The binder, a nanobody, covers a surface of the UPF0102 protein GXX47_01370 from a Bacillota bacterium that comprises a helical face, the loop and strand that follow it, and the C-terminal tail. Exposed aromatic side chains are interspersed with polar and charged ones.

Target sequence: MAVNCRQRGDLYEEIAAGYLQGLGYEILARQYRTRRGEIDLVARDGDTIVFVEVKGRQAARFGLPQEAVDRRKQRRILHSAQHFLWSRGLFDWLCRFDVVVIYSTRSGGHQIEHIVGAFDAWS

Starting nanobody sequence: QVQLVESGGGLVQAGGSLRLSCAASGRTFRLVSMGWFRQAPGKERDIVAAIEFDDGSTYYADSVKGRFTISRDNAKNTVYLQMNSLKPEDTAVYYCNALEYDPEQGLMGHSWGQGTQVTVSS

Predicted starting complex, target first:
């Protein structure tokens, strides 16, 4: 049986959400869409709003250097993040951008890499 | 740190026009967007209009669409709000806002101006 890419992506987002909730984050939104892009997860870590990109990778690549989120995608995420803040009245909150990478293992389990503050692209 | 200076507020008759300006200055900063918010007496501060600095995209609250226009001076970190067909309901303190990104901390945050009063008399 083949698993389509949408079903796999939804599974990874569920795994990521569960992981973040286990850290004490509150999930505020999932698959937040605007005209220009989508944010996979929006969460709250204390006093900071966290915008999360969820990625899947092969387990054999665990521990290898992580590919950066490209600038075009970063700008789409930023655009959607601004809309989220404006629509929810969160004008004075600090915000952070994280990446959660889900690695599929041969045994059918998953390993997680959480990269805090992953968007250093605006310099 | 960015400093925001608003100008152009005042008293105007209903149906009239005003143009607000906001200049951003100060030490090195990475502006993501600038915009205008307003707060009427007894109400929460609300977004009016905003412009993204990357591609010039604009956003408007439904209550001002077709009457207000936000624009940017391409050569400077200055934004303008052209306010036409003003109504008494537009009476508020108008605040300039800038969204900045600090790449060293990986954080975004807002900076605010001091506000300028706009009063629309009937």
């Amino acid at each position: 049986m083949a698993v389509n890419c949408r079903q796999r992506g939804d599974l990874y987002e569920e795994i990521a959400a569960g992981y973040l909730q286990g850290l004490g984050y509150e999930i505020l939104a999932r698959q937040y869409r605007t005209r220009r892009g989508e944010i996979d997860l929006v969460a709250r870590d204390g006093d900071t709003i966290v915008f999360v990109e969820v990625k899947g990778r092969q387990a054999a690549r665990f521990g290898l250097p992580q590919e950066a989120v490209d600038r075009r995608k970063q700008r789409r995420i930023l655009h959607s993040a601004q809309h989220f803040l404006w629509s929810r009245g969160l004008f004075d909150w600090l915000c952070r951008f994280d990446v959660v990478v889900i690695y599929s293992t041969r045994s059918g389990g998953h390993q997680i890499e959480h990269i805090v503050g992953a968007f250093d692209a605006w310099s | 740190q960015v400093q925001l200076v608003e100008s152009g507020g005042g008293l105007v008759q209903a149906g009239g026009s005003l143009r607000l300006s906001c200049a951003a200055s100060g030490r090195t900063f990475r502006l993501v967007s600038m915009g205008w918010f307003r707060q009427a007496p007894g109400k929460e501060r609300d977004i009016v209009a905003a412009i993204e600095f990357d591609d010039g995209s604009t956003y408007y609250a439904d209550s001002v669409k077709g009457r207000f226009t936000i624009s940017r001076d391409n050569a400077k970190n200055t934004v303008y709000l052209q306010m036409n067909s003003l109504k008494p309901e537009d009476t508020a303190v108008y605040y300039c806002n800038a969204l900045e990104y600090d790449p060293e901390q990986g954080l975004m945050g807002h900076s605010w101006g001091q506000g300028t009063q706009v009063t629309v008399s009937s």

Residues are numbered sequentially along each chain, not by an antibody scheme. All structures and binding outcomes are computational estimates, and none has been measured.

At the start, the nanobody's CDR2 faces target Arg36, Arg75 and His79, while CDR1 reaches target Leu78, Gln82 and Trp122. CDR3 runs along the target strand at Cys95, and framework residues cover target Trp86 and Phe91. Each round edits the incumbent, the best design so far, and is compared with it.

## Round 1: Y59S

Binder Tyr59, in CDR2, hydrogen-bonds to target His79 and lies against His79, His83 and Trp86. With Y59S the design ranks better and becomes the incumbent.

Ser59 only grazes Trp86. Elsewhere, binder Asp55 gains contact with target Arg75, and binder Tyr101 and Met108 reach target Phe119, although Tyr101 leaves Trp122. The smaller side chain may let the nanobody settle differently, since the local contacts alone do not explain the gain.

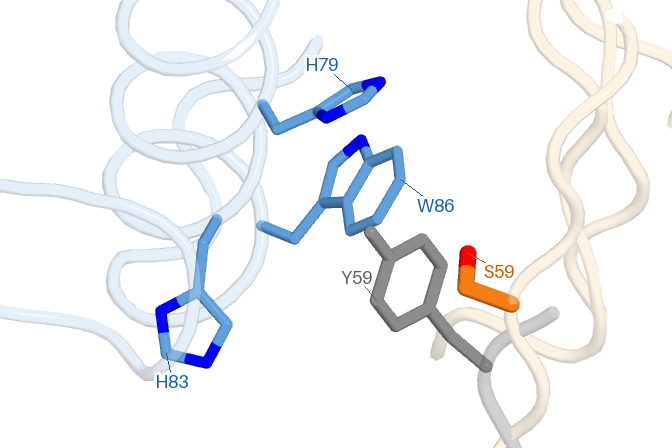
Y59S is shown near target His79, His83 and Trp86, with the old side chain gray, the new one orange and target residues blue. In every panel, a dashed line is a polar contact in that particular model; a bond that most other predictions lack is treated as absent in the text.

## Round 2: D54G

D54G removes the CDR2 side chain that forms a salt bridge with target Arg75. Computed binding goes down sharply, and the edit is dropped.

The variant has no reliably predicted position on the target. Glycine offers Arg75 neither charge nor side-chain surface and may also loosen the loop, so the result cannot be assigned to the salt bridge alone.

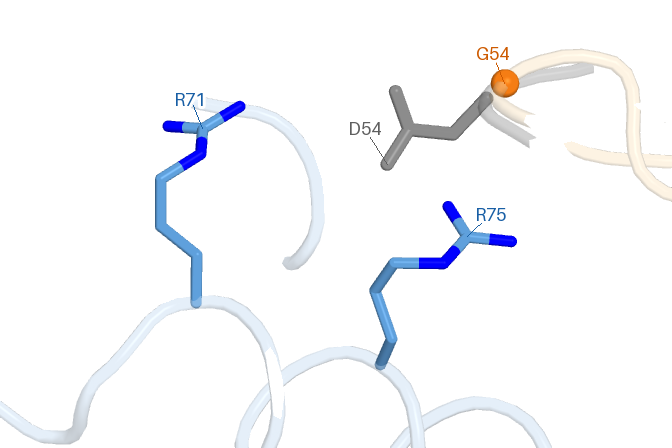
D54G is shown with target Arg71 and Arg75.

## Round 3: V32Y

Binder Val32, in CDR1, makes a nonpolar contact with Leu78 on the target helix. V32Y is computed to be strongly unfavorable, leaving the incumbent in place.

No dependable arrangement of the complex emerges. A plausible reason is that the space beside the helix accommodates a compact valine but not a tyrosine ring.

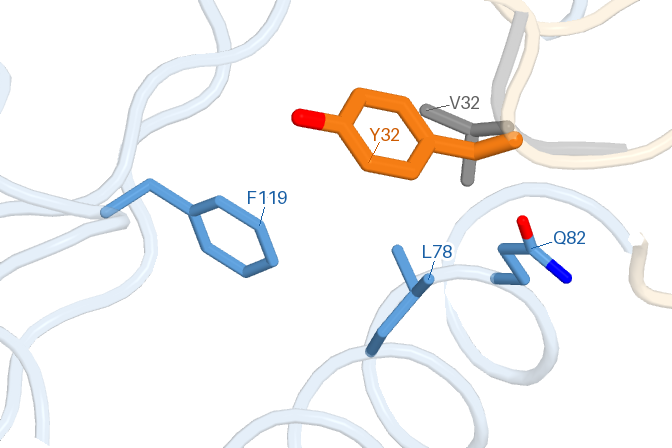
V32Y is laid onto the earlier design's pose, beside target Leu78, Gln82 and Phe119.

## Round 4: D54I and H110W

D54I replaces the binder's salt-bridge partner for target Arg75, and H110W enlarges a CDR3 residue that rests against target Phe91. The pair ranks about level with the incumbent and is not kept.

Ile54 lies against Arg75, while Trp110 spreads across target Leu85, Trp86, Phe91 and Asp92. The salt bridge thus appears dispensable in this combination. Each edit may be neutral, or the broader tryptophan contact may offset a cost at position 54.

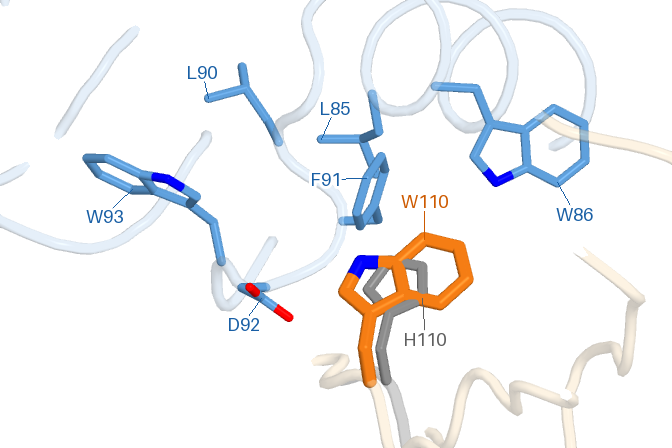
H110W is shown among target Leu85, Trp86, Phe91 and Asp92.

## Round 5: E52N

In the incumbent, Glu52 of CDR2 sits against target His79. The design carrying E52N ranks far worse and is discarded.

Its placement on the target is uncertain. Asparagine is shorter than glutamate and uncharged, so it may fall short of His79 or poorly complement a region bordered by target Arg36 and Arg75.

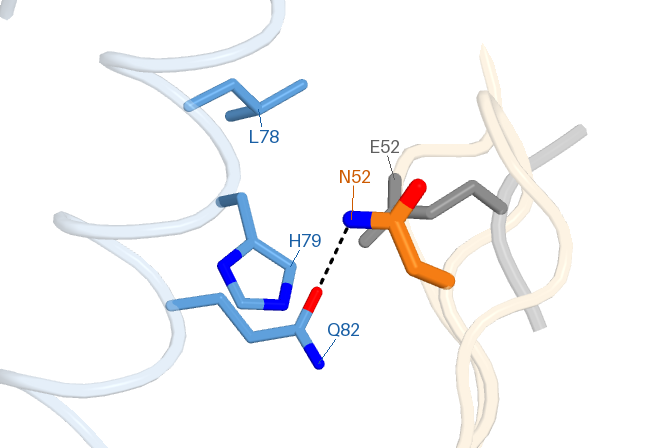
E52N is shown with target Leu78, His79 and Gln82.

## Round 6: S57N and H110W

S57N alters a CDR2 serine in marginal contact with target Arg36 and His79, and H110W again replaces the histidine beside target Phe91. Computed binding is essentially unchanged, so the incumbent stays.

Asn57 makes no consistent contact with the target. Trp110 again meets Leu85, Trp86, Phe91 and Asp92, now with a hydrogen bond to the Phe91 backbone. This patch seems to have room for an indole, but the added contact brings no net gain in this pairing.

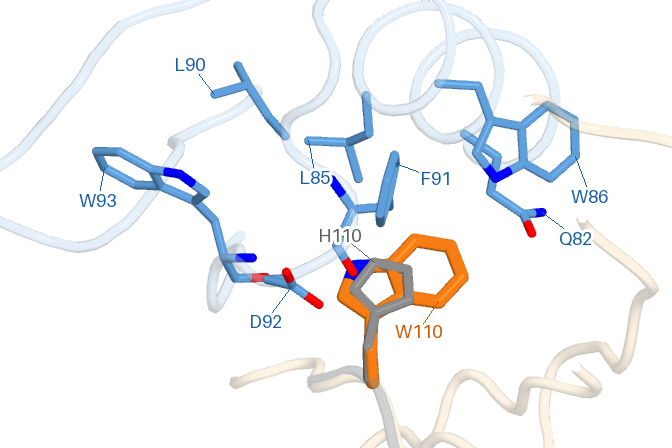
H110W is shown with target Leu85, Trp86, Phe91 and Asp92.

## Round 7: S59R

Binder Ser59, which only brushes target Trp86, is replaced in S59R. This edit is computed to be unfavorable, and serine is retained.

Arg59 lies against Trp86. Binder Asp55 forms a salt bridge with target Arg36 but leaves Arg75, and binder Met108 loses target Phe119. These shifts partly undo those of round 1, suggesting that a long side chain here changes how the nanobody sits, at a cost that the Trp86 contact does not repay.

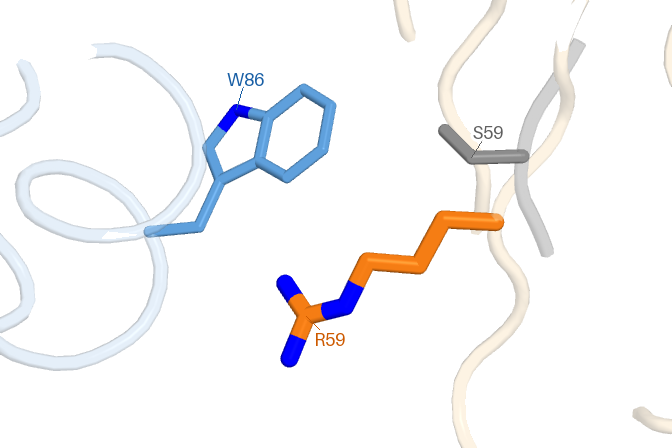
S59R is shown beside target Trp86.

## Round 8: R30K and Y101R

R30K changes the CDR1 arginine that forms a salt bridge with target Asp120, and Y101R changes the CDR3 tyrosine lying against target Phe119 and Asp120. Together they send computed binding steeply down, and neither is kept.

The complex cannot be modelled with confidence. Both new residues could in principle pair with Asp120, so positive charge alone appears insufficient at the target's tail. The loss of the guanidinium group at position 30, the ring at position 101, or both may be responsible.

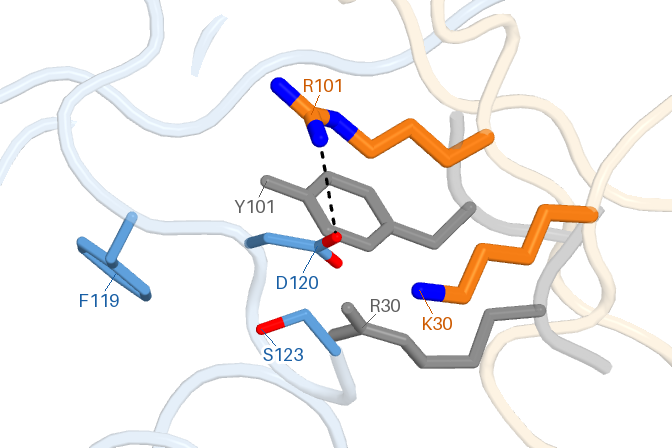
R30K and Y101R are shown with target Phe119, Asp120 and Ser123.

## Round 9: D54I and G109F

D54I again replaces the aspartate paired with target Arg75, this time with G109F at a CDR3 glycine that lightly contacts target Leu94. The variant ranks far worse, and the incumbent is unchanged.

The prediction yields no trustworthy binding geometry. Because Ile54 is tolerated in round 4, suspicion falls on Phe109, which could crowd the target strand or disfavor a backbone shape that glycine allows. G109F is not tested alone, however.

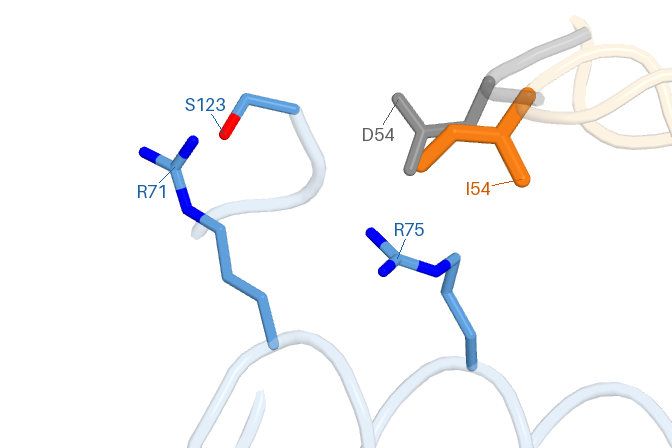
D54I is shown with target Arg71, Arg75 and Ser123.

## Round 10: L107D

Leu107 of CDR3 rests against Arg96 on the target strand. For L107D, the computed effect is strongly unfavorable, and leucine remains.

Although aspartate could in principle pair with arginine, no well-defined complex is predicted. Leucine probably covers the nonpolar part of the Arg96 side chain, whereas a short carboxylate would shed water without necessarily reaching the charged tip.

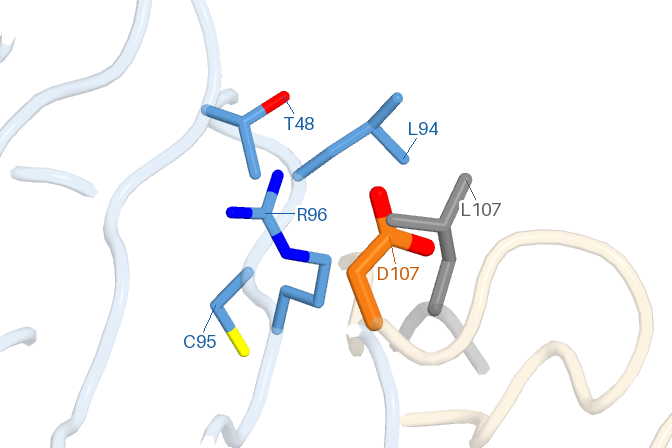
L107D is laid onto the earlier design's pose, near target Thr48, Leu94, Cys95 and Arg96.

## Round 11: D54Y and D55L

D54Y and D55L replace adjacent CDR2 aspartates, the first salt-bridged to target Arg75 and the second lying against it. Computed binding goes down by a wide margin, and the pair is rejected.

How this variant would sit on the target is unresolved. Removing both negative charges and adding bulk likely suits this arginine-rich edge poorly, although the contributions of the two edits cannot be separated.

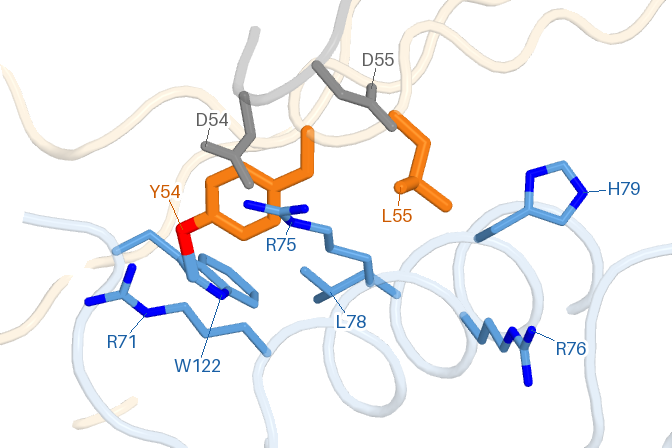
D54Y and D55L are shown near target Arg71, Arg75, Arg76 and His79.

## Round 12: S59Y and G106K

S59Y restores the original tyrosine in place of a serine that skims target Trp86. G106K adds a side chain to a CDR3 glycine in faint contact with target Cys95, Arg96 and Gly117. The combination is computed to be favorable and becomes the incumbent.

Tyr59 lies against Trp86 and Lys106 against Gly117, while binder Tyr101 and Met108 lose target Phe119. Since tyrosine ranks worse than serine in round 1, Lys106 is the likelier source of the gain, perhaps by extending the interface toward the tail. The edits may also depend on each other.

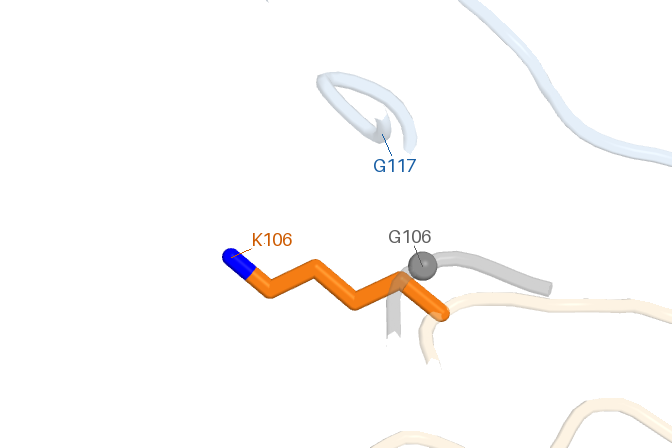
G106K is shown beside target Gly117.

## Round 13: S33L and H110W

S33L removes a CDR1 hydroxyl that hydrogen-bonds to target Gln82, and H110W replaces the histidine against target Phe91. Computed binding goes up, and both edits are carried forward.

Leu33 lies against Gln82. Trp110 now contacts Phe91, Asp92 and Trp93 and hydrogen-bonds to the Trp93 backbone. Binder Arg30 and Tyr101 engage target Trp122, and binder Ile47 reaches Phe91. Contacts are lost between binder Asp54, Leu99 and Met108 and target Arg75, Gln82 and Leu78, respectively.

H110W gives no net gain in its earlier pairings, so the improvement may reflect Leu33, the different placement of the indole, or both in this background.

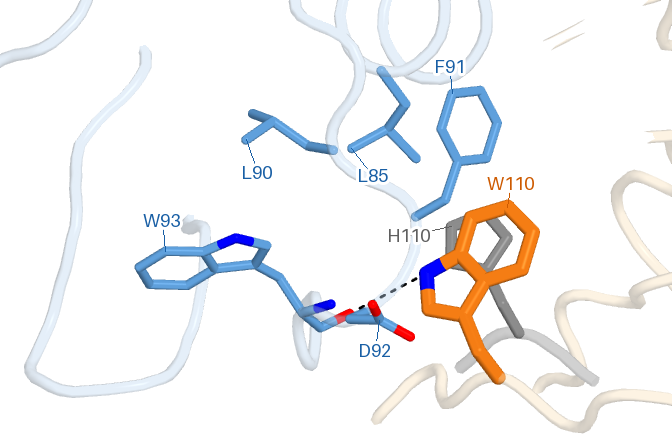
H110W is shown with target Phe91, Asp92 and Trp93.

## Round 14: V32A and D54I

V32A trims the binder valine that now contacts target Gln82, and D54I replaces an aspartate that no longer has a consistent target partner. The result is computed to be about neutral, and neither edit is adopted.

Ala32 meets target Trp122, and Ile54 touches Arg75 and Trp122. Binder Arg30 trades its hydrogen bond to the Trp122 backbone for a salt bridge with Asp120, while the backbone of binder Leu31 hydrogen-bonds to Trp122. The flexible-looking tail seems to accept alternative contacts of similar value.

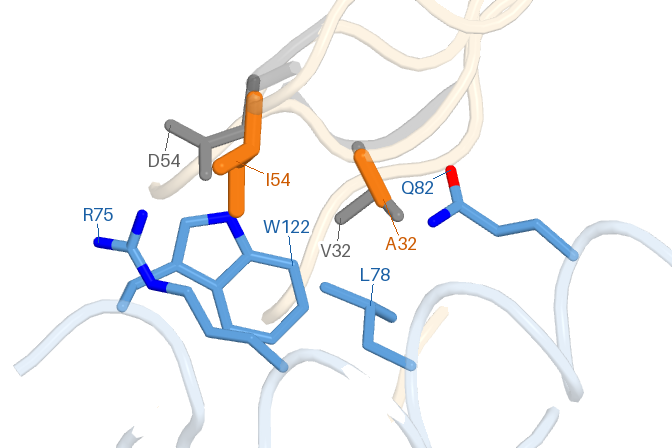
V32A and D54I are shown with target Arg75, Leu78, Gln82 and Trp122.

## Round 15: V32Q and Y59L

V32Q changes the binder valine beside target Gln82, and Y59L changes the tyrosine covering target His83 and Trp86. This design ranks far worse and is set aside.

Gln32 has only slight contact with Leu78 and Gln82, and Leu59 keeps Trp86 but not His83. Binder Trp110 gains contact with target Leu85 and a hydrogen bond to the Phe91 backbone, while binder Arg30 loses Trp122. A larger residue at position 32 may displace CDR1, consistent with round 3, but Leu59 could also contribute.

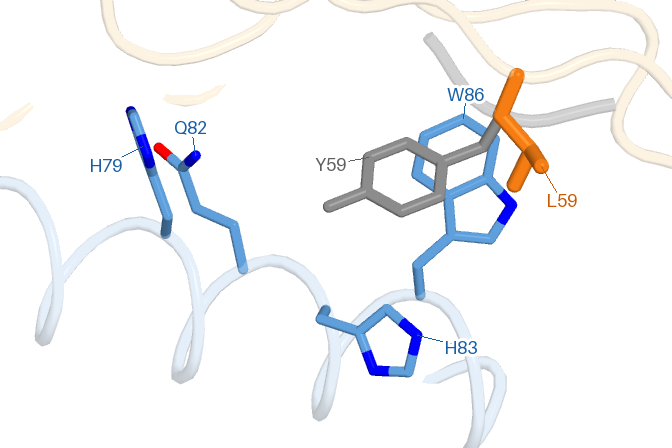
Y59L is shown with target His79, Gln82, His83 and Trp86.

## Overall outcome

The best design is that of round 13, which differs from the start by S33L, G106K and H110W. It ranks far better than the starting nanobody, and its interface is predicted with confidence.

Final sequence: QVQLVESGGGLVQAGGSLRLSCAASGRTFRLVLMGWFRQAPGKERDIVAAIEFDDGSTYYADSVKGRFTISRDNAKNTVYLQMNSLKPEDTAVYYCNALEYDPEQKLMGWSWGQGTQVTVSS

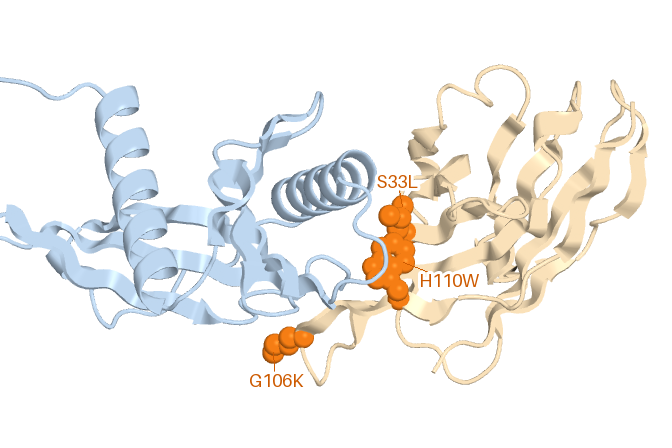
The whole final complex is shown with the target pale blue, the binder pale orange and the side chains that differ from the start as orange spheres.

## What the target wants from a binder

Along the target helix, the predictions favor a small nonpolar residue at binder position 32 and glutamate at 52, facing His79 and Arg36. Binder Leu33 against Gln82 and Trp110 against the Phe91–Trp93 loop are favored as a pair. Framework Phe37, Ile47 and Trp112, with Ala50 of CDR2, complete the cover over target Trp86, Phe91 and Asp92. Position 59 depends on context, with serine preferred as a single edit and tyrosine retained alongside Lys106.

At the target strand, the favored design keeps nonpolar Leu107 against Arg96 and a backbone hydrogen bond from Met108 to Cys95. At the tail, binder Arg30 and Tyr101 hold Trp122, and Lys106 reaches Gly117.

The predictions disfavor tyrosine at binder position 32, asparagine at 52, glycine at 54, arginine at 59 and aspartate at 107. Paired results also caution against bulk at 109, changing Arg30 and Tyr101 together, and removing both CDR2 aspartates, although isoleucine at 54 can be tolerated while Asp55 remains.